Side-chain edits in a minibinder against a CheW-like domain

This site on a CheW-like domain-containing protein from Bacillaceae posed a problem of mixed chemistry. A binder had to cover a nonpolar surface, made largely of valine, isoleucine and proline, while accommodating acidic side chains, arginines and exposed backbone nearby. Nothing was tested at the bench: all structures and effects on binding were computed predictions.

Target sequence: MKTNENHQNTVTLPEEMMLVEFYLGKELFGIPVKNVNEIIMPTQVTPVPRSKPYIEGITDIRGEVLPVIDLAMFLSIPVQENSEQDRFIVTEISEQRAIFHVSGVEQILSVTKIEKPNDLSNRNQFVSGVIRNQEQIILLLDFEKMFSEIIALNEPEM

Starting design, an 81-residue minibinder: SRNFTRRQRRQMEELLRVIGRIARNPYFDARRNALVLILLYNFYYSLEDQEDIDELRRLLEEVERITERRRRMIERLEGRQ

Structure prediction before any mutation:
Amino acid sequence: MKTNENHQNTVTLPEEMMLVEFYLGKELFGIPVKNVNEIIMPTQVTPVPRSKPYIEGITDIRGEVLPVIDLAMFLSIPVQENSEQDRFIVTEISEQRAIFHVSGVEQILSVTKIEKPNDLSNRNQFVSGVIRNQEQIILLLDFEKMFSEIIALNEPEM
Amino acid sequence: SRNFTRRQRRQMEELLRVIGRIARNPYFDARRNALVLILLYNFYYSLEDQEDIDELRRLLEEVERITERRRRMIERLEGRQ
């Protein structure tokens, strides 16, 4: 049996990259460990009126108030109602602090090879790569681009 | 006159308490929490009730004052060489 073996769009990294593997619905995504401060159980979130739908609100983590982003909603990924597997990923991205509400955290991976996005993944402009781990397909998100876009979308339209 | 339902009023009061905690936190840094401030100012500009406007303005001004005070402290520490 032969598979399609076109690997021309694979990048081999000069050093291993450590990722936290997480779910949005049933789909697997990755965030670089360097951007993750901690992973916690969801906490009570205070809504901010007039926020975009994917902004759940703000929450206090040990005296620091952080925004909570429903990542699946922002990316238009269908998910079931919240579950006990849900987690908050507390992040620092380009010195900005934020929480991403995700459907669960699977594991930490070390990767050296990243494939470029194909036609199936190009509907999401924030997918920067595809990682194959055994039978899993993991979508790498460009969190810097994504968070910069979230900031821009929430600025006043004056 | 008020333009919130009873549930919306309770949410408003809870939000004001959270903002008050930010205003009393000397380590809050608006530069690292830009989205939070954007959200709070969007909310501020949506208010119609003068008491709510005055209360939230006061809190946001305190948050900005603490951010500025922290900036000045950092500059002094870096400049004492």

At the start, binder helix 1 lay against the target's Thr46, Val48, Ile58 and Val65. The following loop formed hydrogen bonds with the target's Gln96 and Arg97, and helix 2 presented a row of mostly nonpolar side chains. Each mutant was made from, and compared with, the best design so far, called the working design.

(1) L39F had a strongly negative predicted effect. Leu39, in binder helix 2, had rested against the target's Ile55. The mutant could not be placed reliably on the target, so no new contacts were available to explain the result, and leucine was retained.

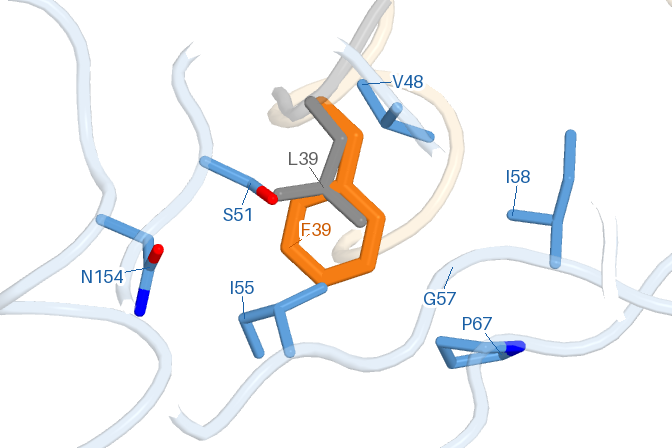
L39F with target residues including Val48, Ile55 and Ile58; close-ups show the old side chain in gray, the new one in orange and target residues in blue. In every panel, a dashed line is a polar contact in that particular model; the description keeps to bonds found in a majority of the models.

(2) For E14R+V18M, the predicted effect was neutral. In helix 1, Arg14 touched the target's Thr46 as glutamate had. Met18 kept valine's contacts with the target's Thr46, Ile58 and Val65 and also reached Thr59 and Asp60. The longer reach brought no evident benefit, and neither edit was kept.

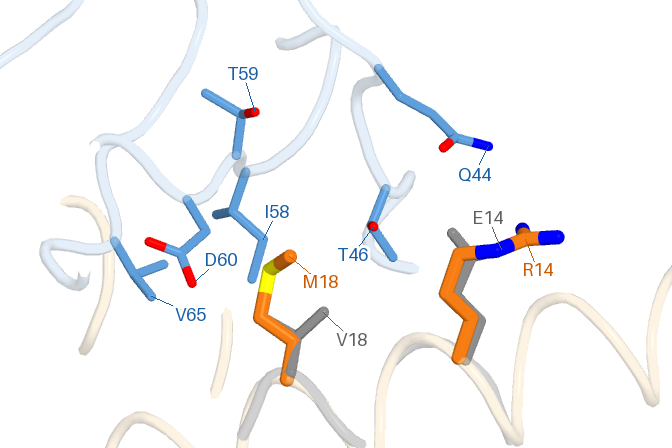
E14R+V18M with target residues including Thr46, Ile58, Asp60 and Val65.

(3) V36W+L39Q left predicted binding about unchanged. In a shifted pose, Trp36 retained the target's Ile58 and Val65 but exchanged Leu66 and Pro67 for Val48. Gln39 hydrogen-bonded to the target's Asn154 instead of touching Ile55. Binder Ser46 gained hydrogen bonds to the target's Arg50, while binder Leu15 lost its packing. Gains and losses may have cancelled, and the pair was dropped.

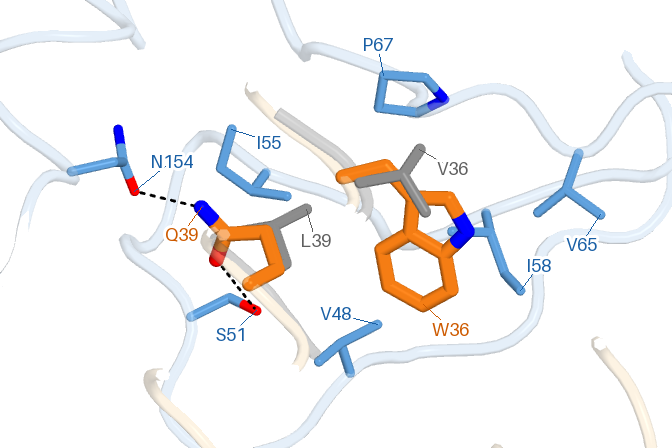
V36W+L39Q with target residues including Val48, Ile55, Val65 and Asn154.

(4) The predicted effect of E62Q was positive, and this mutant became the working design. Neither glutamate nor glutamine at this helix 3 position made a lasting contact with the target. Removing a negative charge may have mattered, but the contacts did not explain the gain.

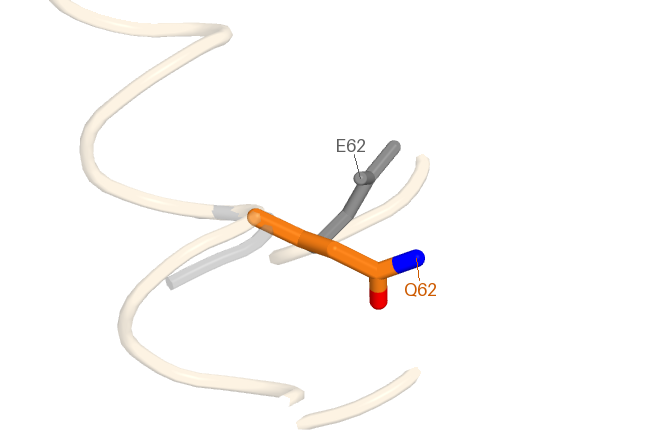
E62Q, with no target residue near enough to be drawn.

(5) L56M+T67I had a positive predicted effect, and both edits were carried forward. These helix 3 positions had no steady target partner before or after, and binder Val36 lost contact with the target's Ile58 and Val65. The interface therefore offered no explanation, and neither edit could be credited alone.

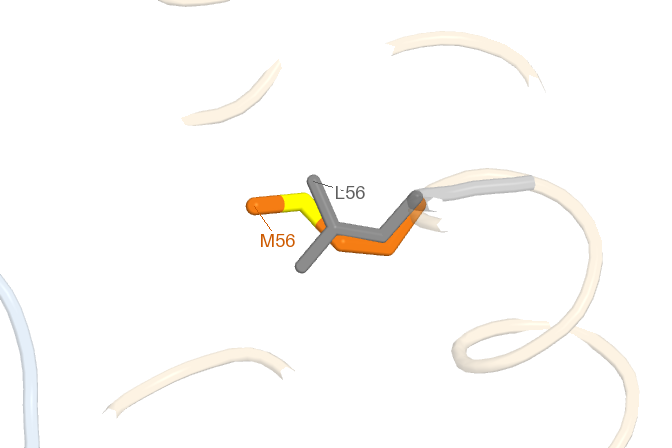
L56M, with no target residue within drawing range.

(6) L39F, now made in the updated working design, had a strongly negative predicted effect and was rejected. Where leucine had touched the target's Ile55, the ring also reached Val48, Ile58 and Pro67. However, binder Ile38 lost the target's Ile151, and binder Phe43 lost Val48. The bulkier side chain may have gained its contacts by displacing its neighbours on helix 2.

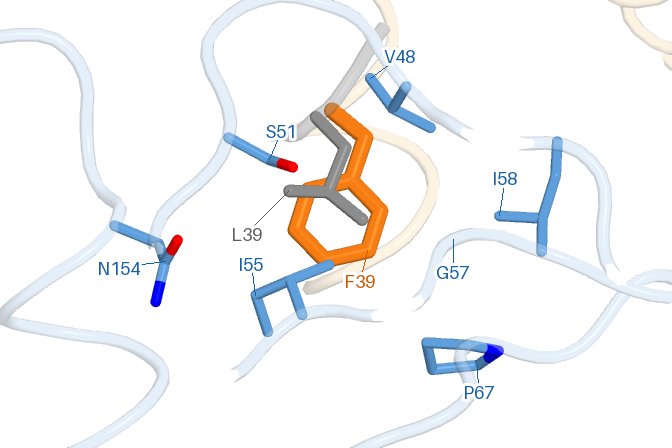
L39F with target residues including Val48, Ile55, Ile58 and Pro67.

(7) V36L+S46W made no appreciable difference to predicted binding and was set aside. Binder position 36 moved from the target's Leu66 and Pro67 to Val65, and Trp46 added the target's Pro49 to serine's contact with Arg50. Helix 1 gained some contacts and lost others, suggesting that packing had merely been redistributed.

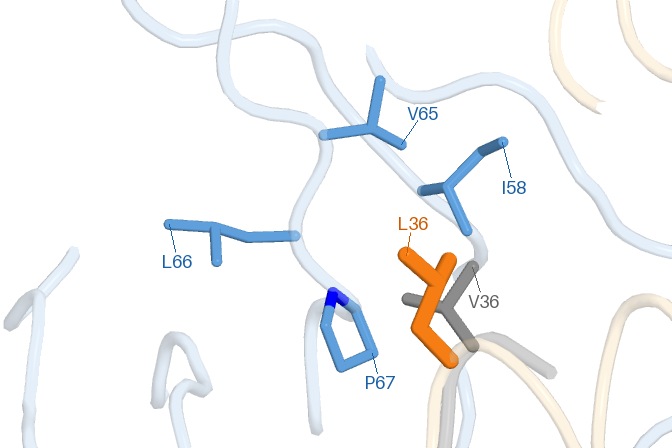
V36L with the target's Ile58, Val65, Leu66 and Pro67.

(8) With E14S+R32Y, the predicted effect was large and negative, so neither edit was kept. Binder position 14 only grazed the target's Thr46 in either form. Tyr32 preserved the backbone hydrogen bond to the target's Arg97 and lay against Glu92 and Glu95, but arginine's salt bridge, in this design to Glu64, was gone. Losing a cation among acidic residues was a plausible cause, although the edit was not isolated.

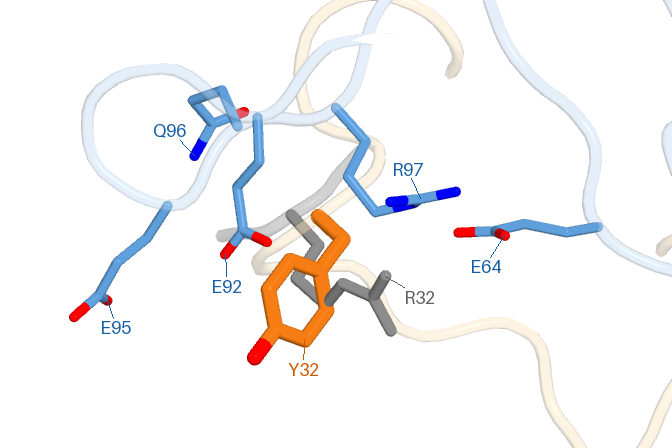
R32Y with target residues including Glu64, Glu92, Glu95 and Arg97.

(9) E14Q+R21W was strongly negative in its predicted effect and was discarded. Gln14, like glutamate, made only glancing contact with the target's Thr46. Trp21 lay against the target's Asp60 and Gly63 but could not reproduce arginine's salt bridge to Asp60. Covering a carboxylate without pairing its charge may have been costly, though a contribution from E14Q could not be excluded.

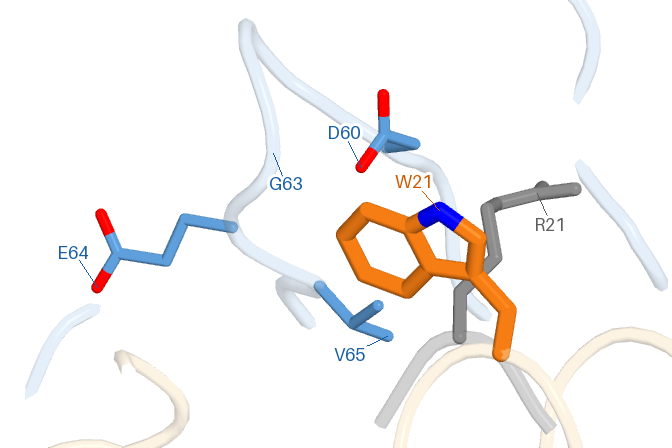
R21W with the target's Asp60, Gly63, Glu64 and Val65.

(10) V36R+F43Y produced a large negative predicted effect, and the working design stood. Tyr43 kept phenylalanine's contacts with the target's Val48 and Pro49. Arg36 gave up the target's Leu66 and Pro67 to lie against Val65 and hydrogen-bond to its backbone, while binder Leu15 lost its packing. A charge on this nonpolar patch seemed the likelier cause, but the mutant did not separate the edits.

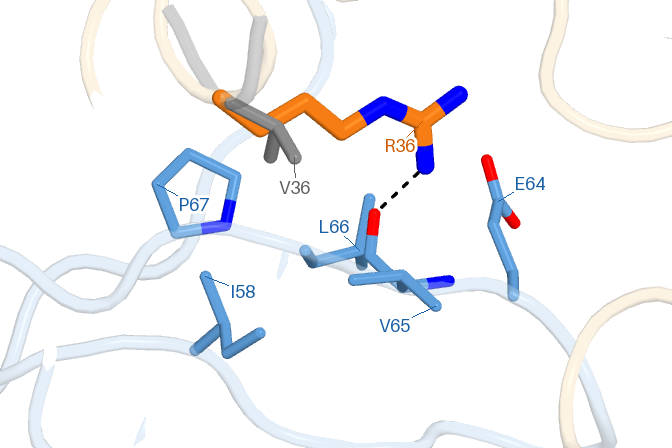
V36R with target residues including Val65, Leu66 and Pro67.

(11) L40F had a strongly positive predicted effect and joined the working design. Leu40, in helix 2, had made no consistent target contact, whereas Phe40 reached the target's Ile58. The pose shifted: binder Val36 regained Ile58, and the target's Arg50 acquired a backbone hydrogen bond from binder Ser46 and a salt bridge with binder Asp52. Leu15 in helix 1 let go of the target's Thr46, Val48 and Pro49. The ring probably filled space beside Ile58 and favored an orientation resting on helices 2 and 3.

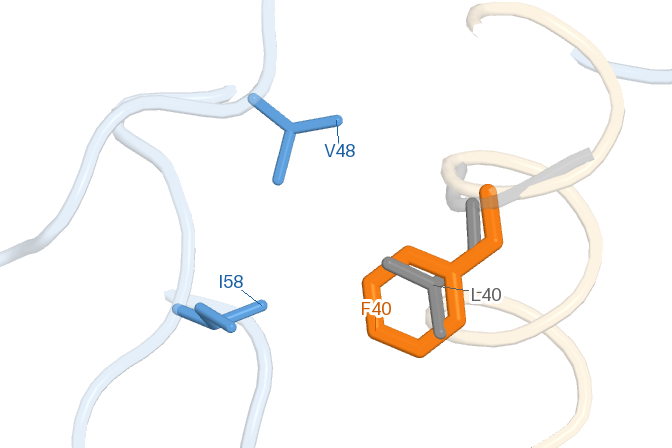
L40F with the target's Val48 and Ile58.

(12) The predicted effect of F43Y alone was neutral, and phenylalanine stayed. Either ring covered the target's Val48 and Pro49, so the hydroxyl appeared to add little. This pointed toward V36R as the harmful edit in mutant 10, although the pose had since changed.

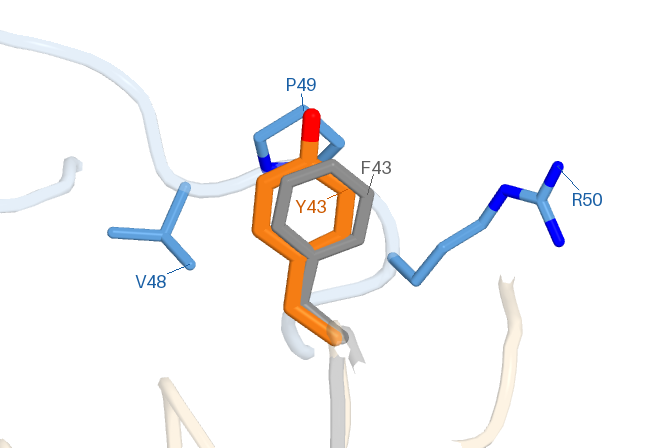
F43Y with the target's Val48, Pro49 and Arg50.

(13) S46D left predicted binding essentially level and was not adopted. Aspartate formed a salt bridge with the target's Arg50, but serine's backbone hydrogen bond to that residue disappeared. One polar interaction apparently substituted for the other.

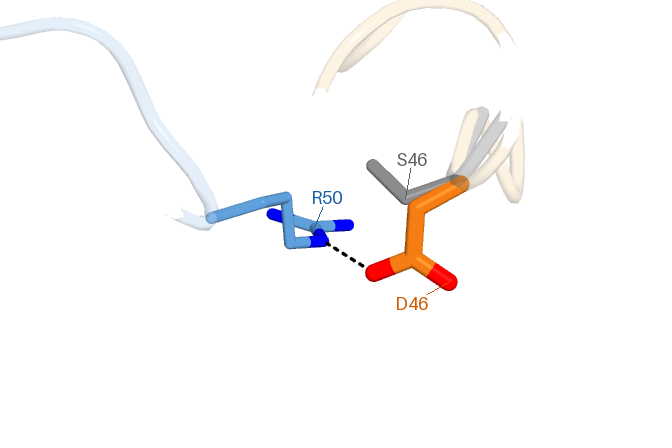
S46D with the target's Arg50.

(14) For R31S, the predicted effect was negligible, and arginine was retained. This binder loop residue hydrogen-bonded to the target's Gln96 through its backbone in both forms, which probably explained why the side chain could be shortened.

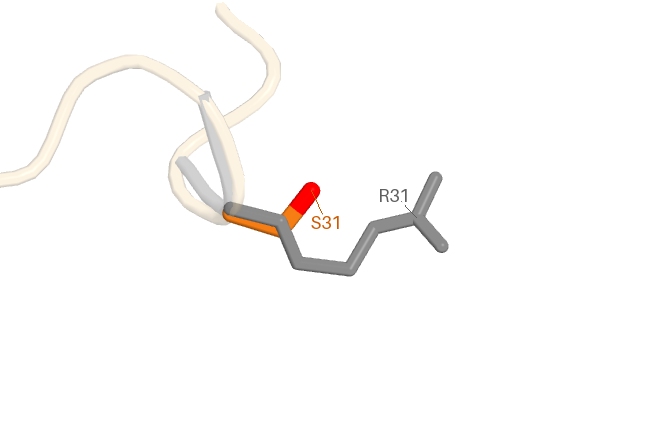
R31S, with no target residue close enough to appear.

(15) Q11E+D54E was neutral in its predicted effect and was not kept. Neither position 11 in binder helix 1 nor position 54 in helix 3 engaged the target steadily before or after, consistent with their tolerance of these edits.

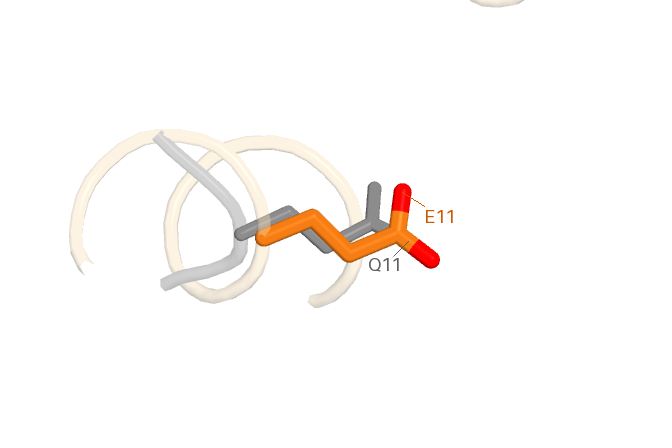
Q11E, with no target residue near enough to be shown.

(16) R70H had a large negative predicted effect and was rejected. Arg70, in helix 3, had hydrogen-bonded to the backbone of the target's Arg62 and lain along Gly63 and Glu64, whereas the shorter histidine held no stable contact. The pose moved, with helix 1 regaining contacts as binder Val36, Phe43 and Ser46 each lost an interaction. Arginine's reach thus seemed to help fix the binder's orientation.

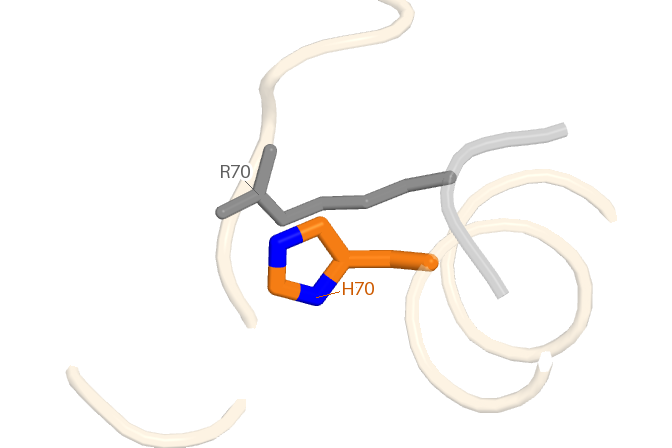
R70H, with the old binder superimposed on the new pose and no target residue close enough to be drawn.

(17) With M73Y, predicted binding hardly changed, so methionine remained. Met73 in helix 3 had only brushed the target's Arg62 and Gly63, and tyrosine made no persistent contact. There was apparently little to lose at this edge.

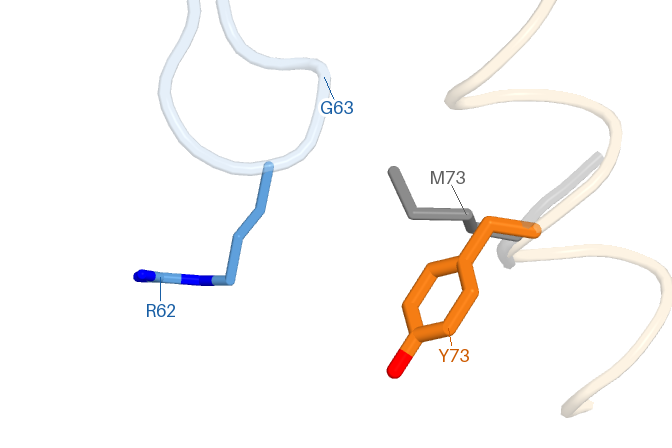
M73Y with the target's Arg62 and Gly63.

(18) S46Q+I66T had a neutral predicted effect and was not carried forward. Gln46 still touched the target's Arg50 but lost the backbone hydrogen bond, while binder Asn42 switched its hydrogen bond from the backbone of the target's Asn154 to that of Arg50. Thr66 kept isoleucine's contacts with the target's Asp60, Gly63 and Val65, suggesting that this partly polar patch accepted either branched side chain.

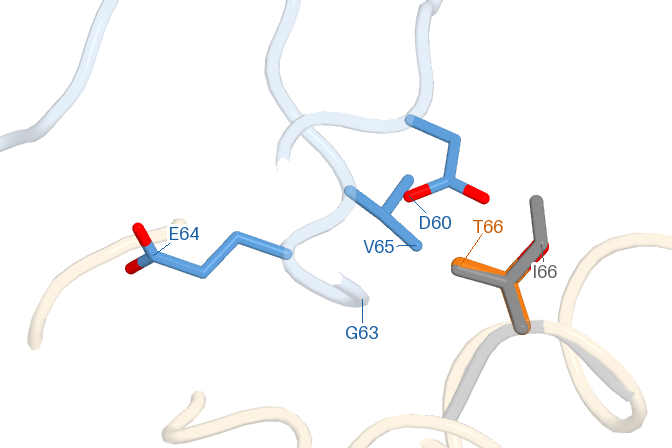
I66T with the target's Asp60, Gly63, Glu64 and Val65.

The best design overall was mutant 11, which carried L40F+L56M+E62Q+T67I. Its predicted binding was far better than that of the starting design, and its interface was modelled with confidence.

Final sequence: SRNFTRRQRRQMEELLRVIGRIARNPYFDARRNALVLILFYNFYYSLEDQEDIDEMRRLLEQVERIIERRRRMIERLEGRQ

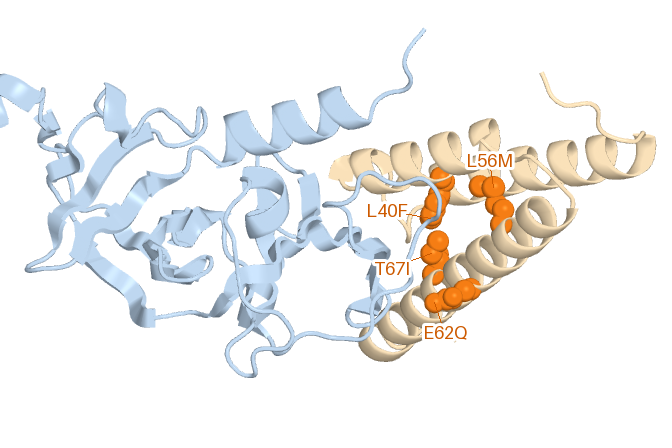
The whole final complex, with the target in pale blue, the binder in pale orange and side chains that differ from the start as orange spheres.

The predictions favored a nonpolar face on binder helix 2, with bulk in particular places. Phenylalanine at position 40, against the target's Ile58, gave the largest predicted gain, whereas position 39, against the target's Val48 and Ile55, did much better with leucine than with phenylalanine. Binder Leu35, Val36 and Ile38 extended this face, and either phenylalanine or tyrosine at position 43 covered the target's Val48 and Pro49.

Around that core, the predictions favored polar anchors: binder Arg70 reaching the backbone of the target's Arg62, and probably binder Arg32 near the target's glutamates. Binder Glu48 and Asp52 paired with the target's Arg50, binder Arg69 with its Asp60, and binder Gln62 with its Thr46, although these interactions were not tested individually. Binder positions 31, 46, 66 and 73 tolerated the edits tried. The changes to avoid, by these predictions, were phenylalanine at 39 and histidine at 70 and, less certainly, arginine at 36 or an aromatic ring in place of a salt-bridging arginine.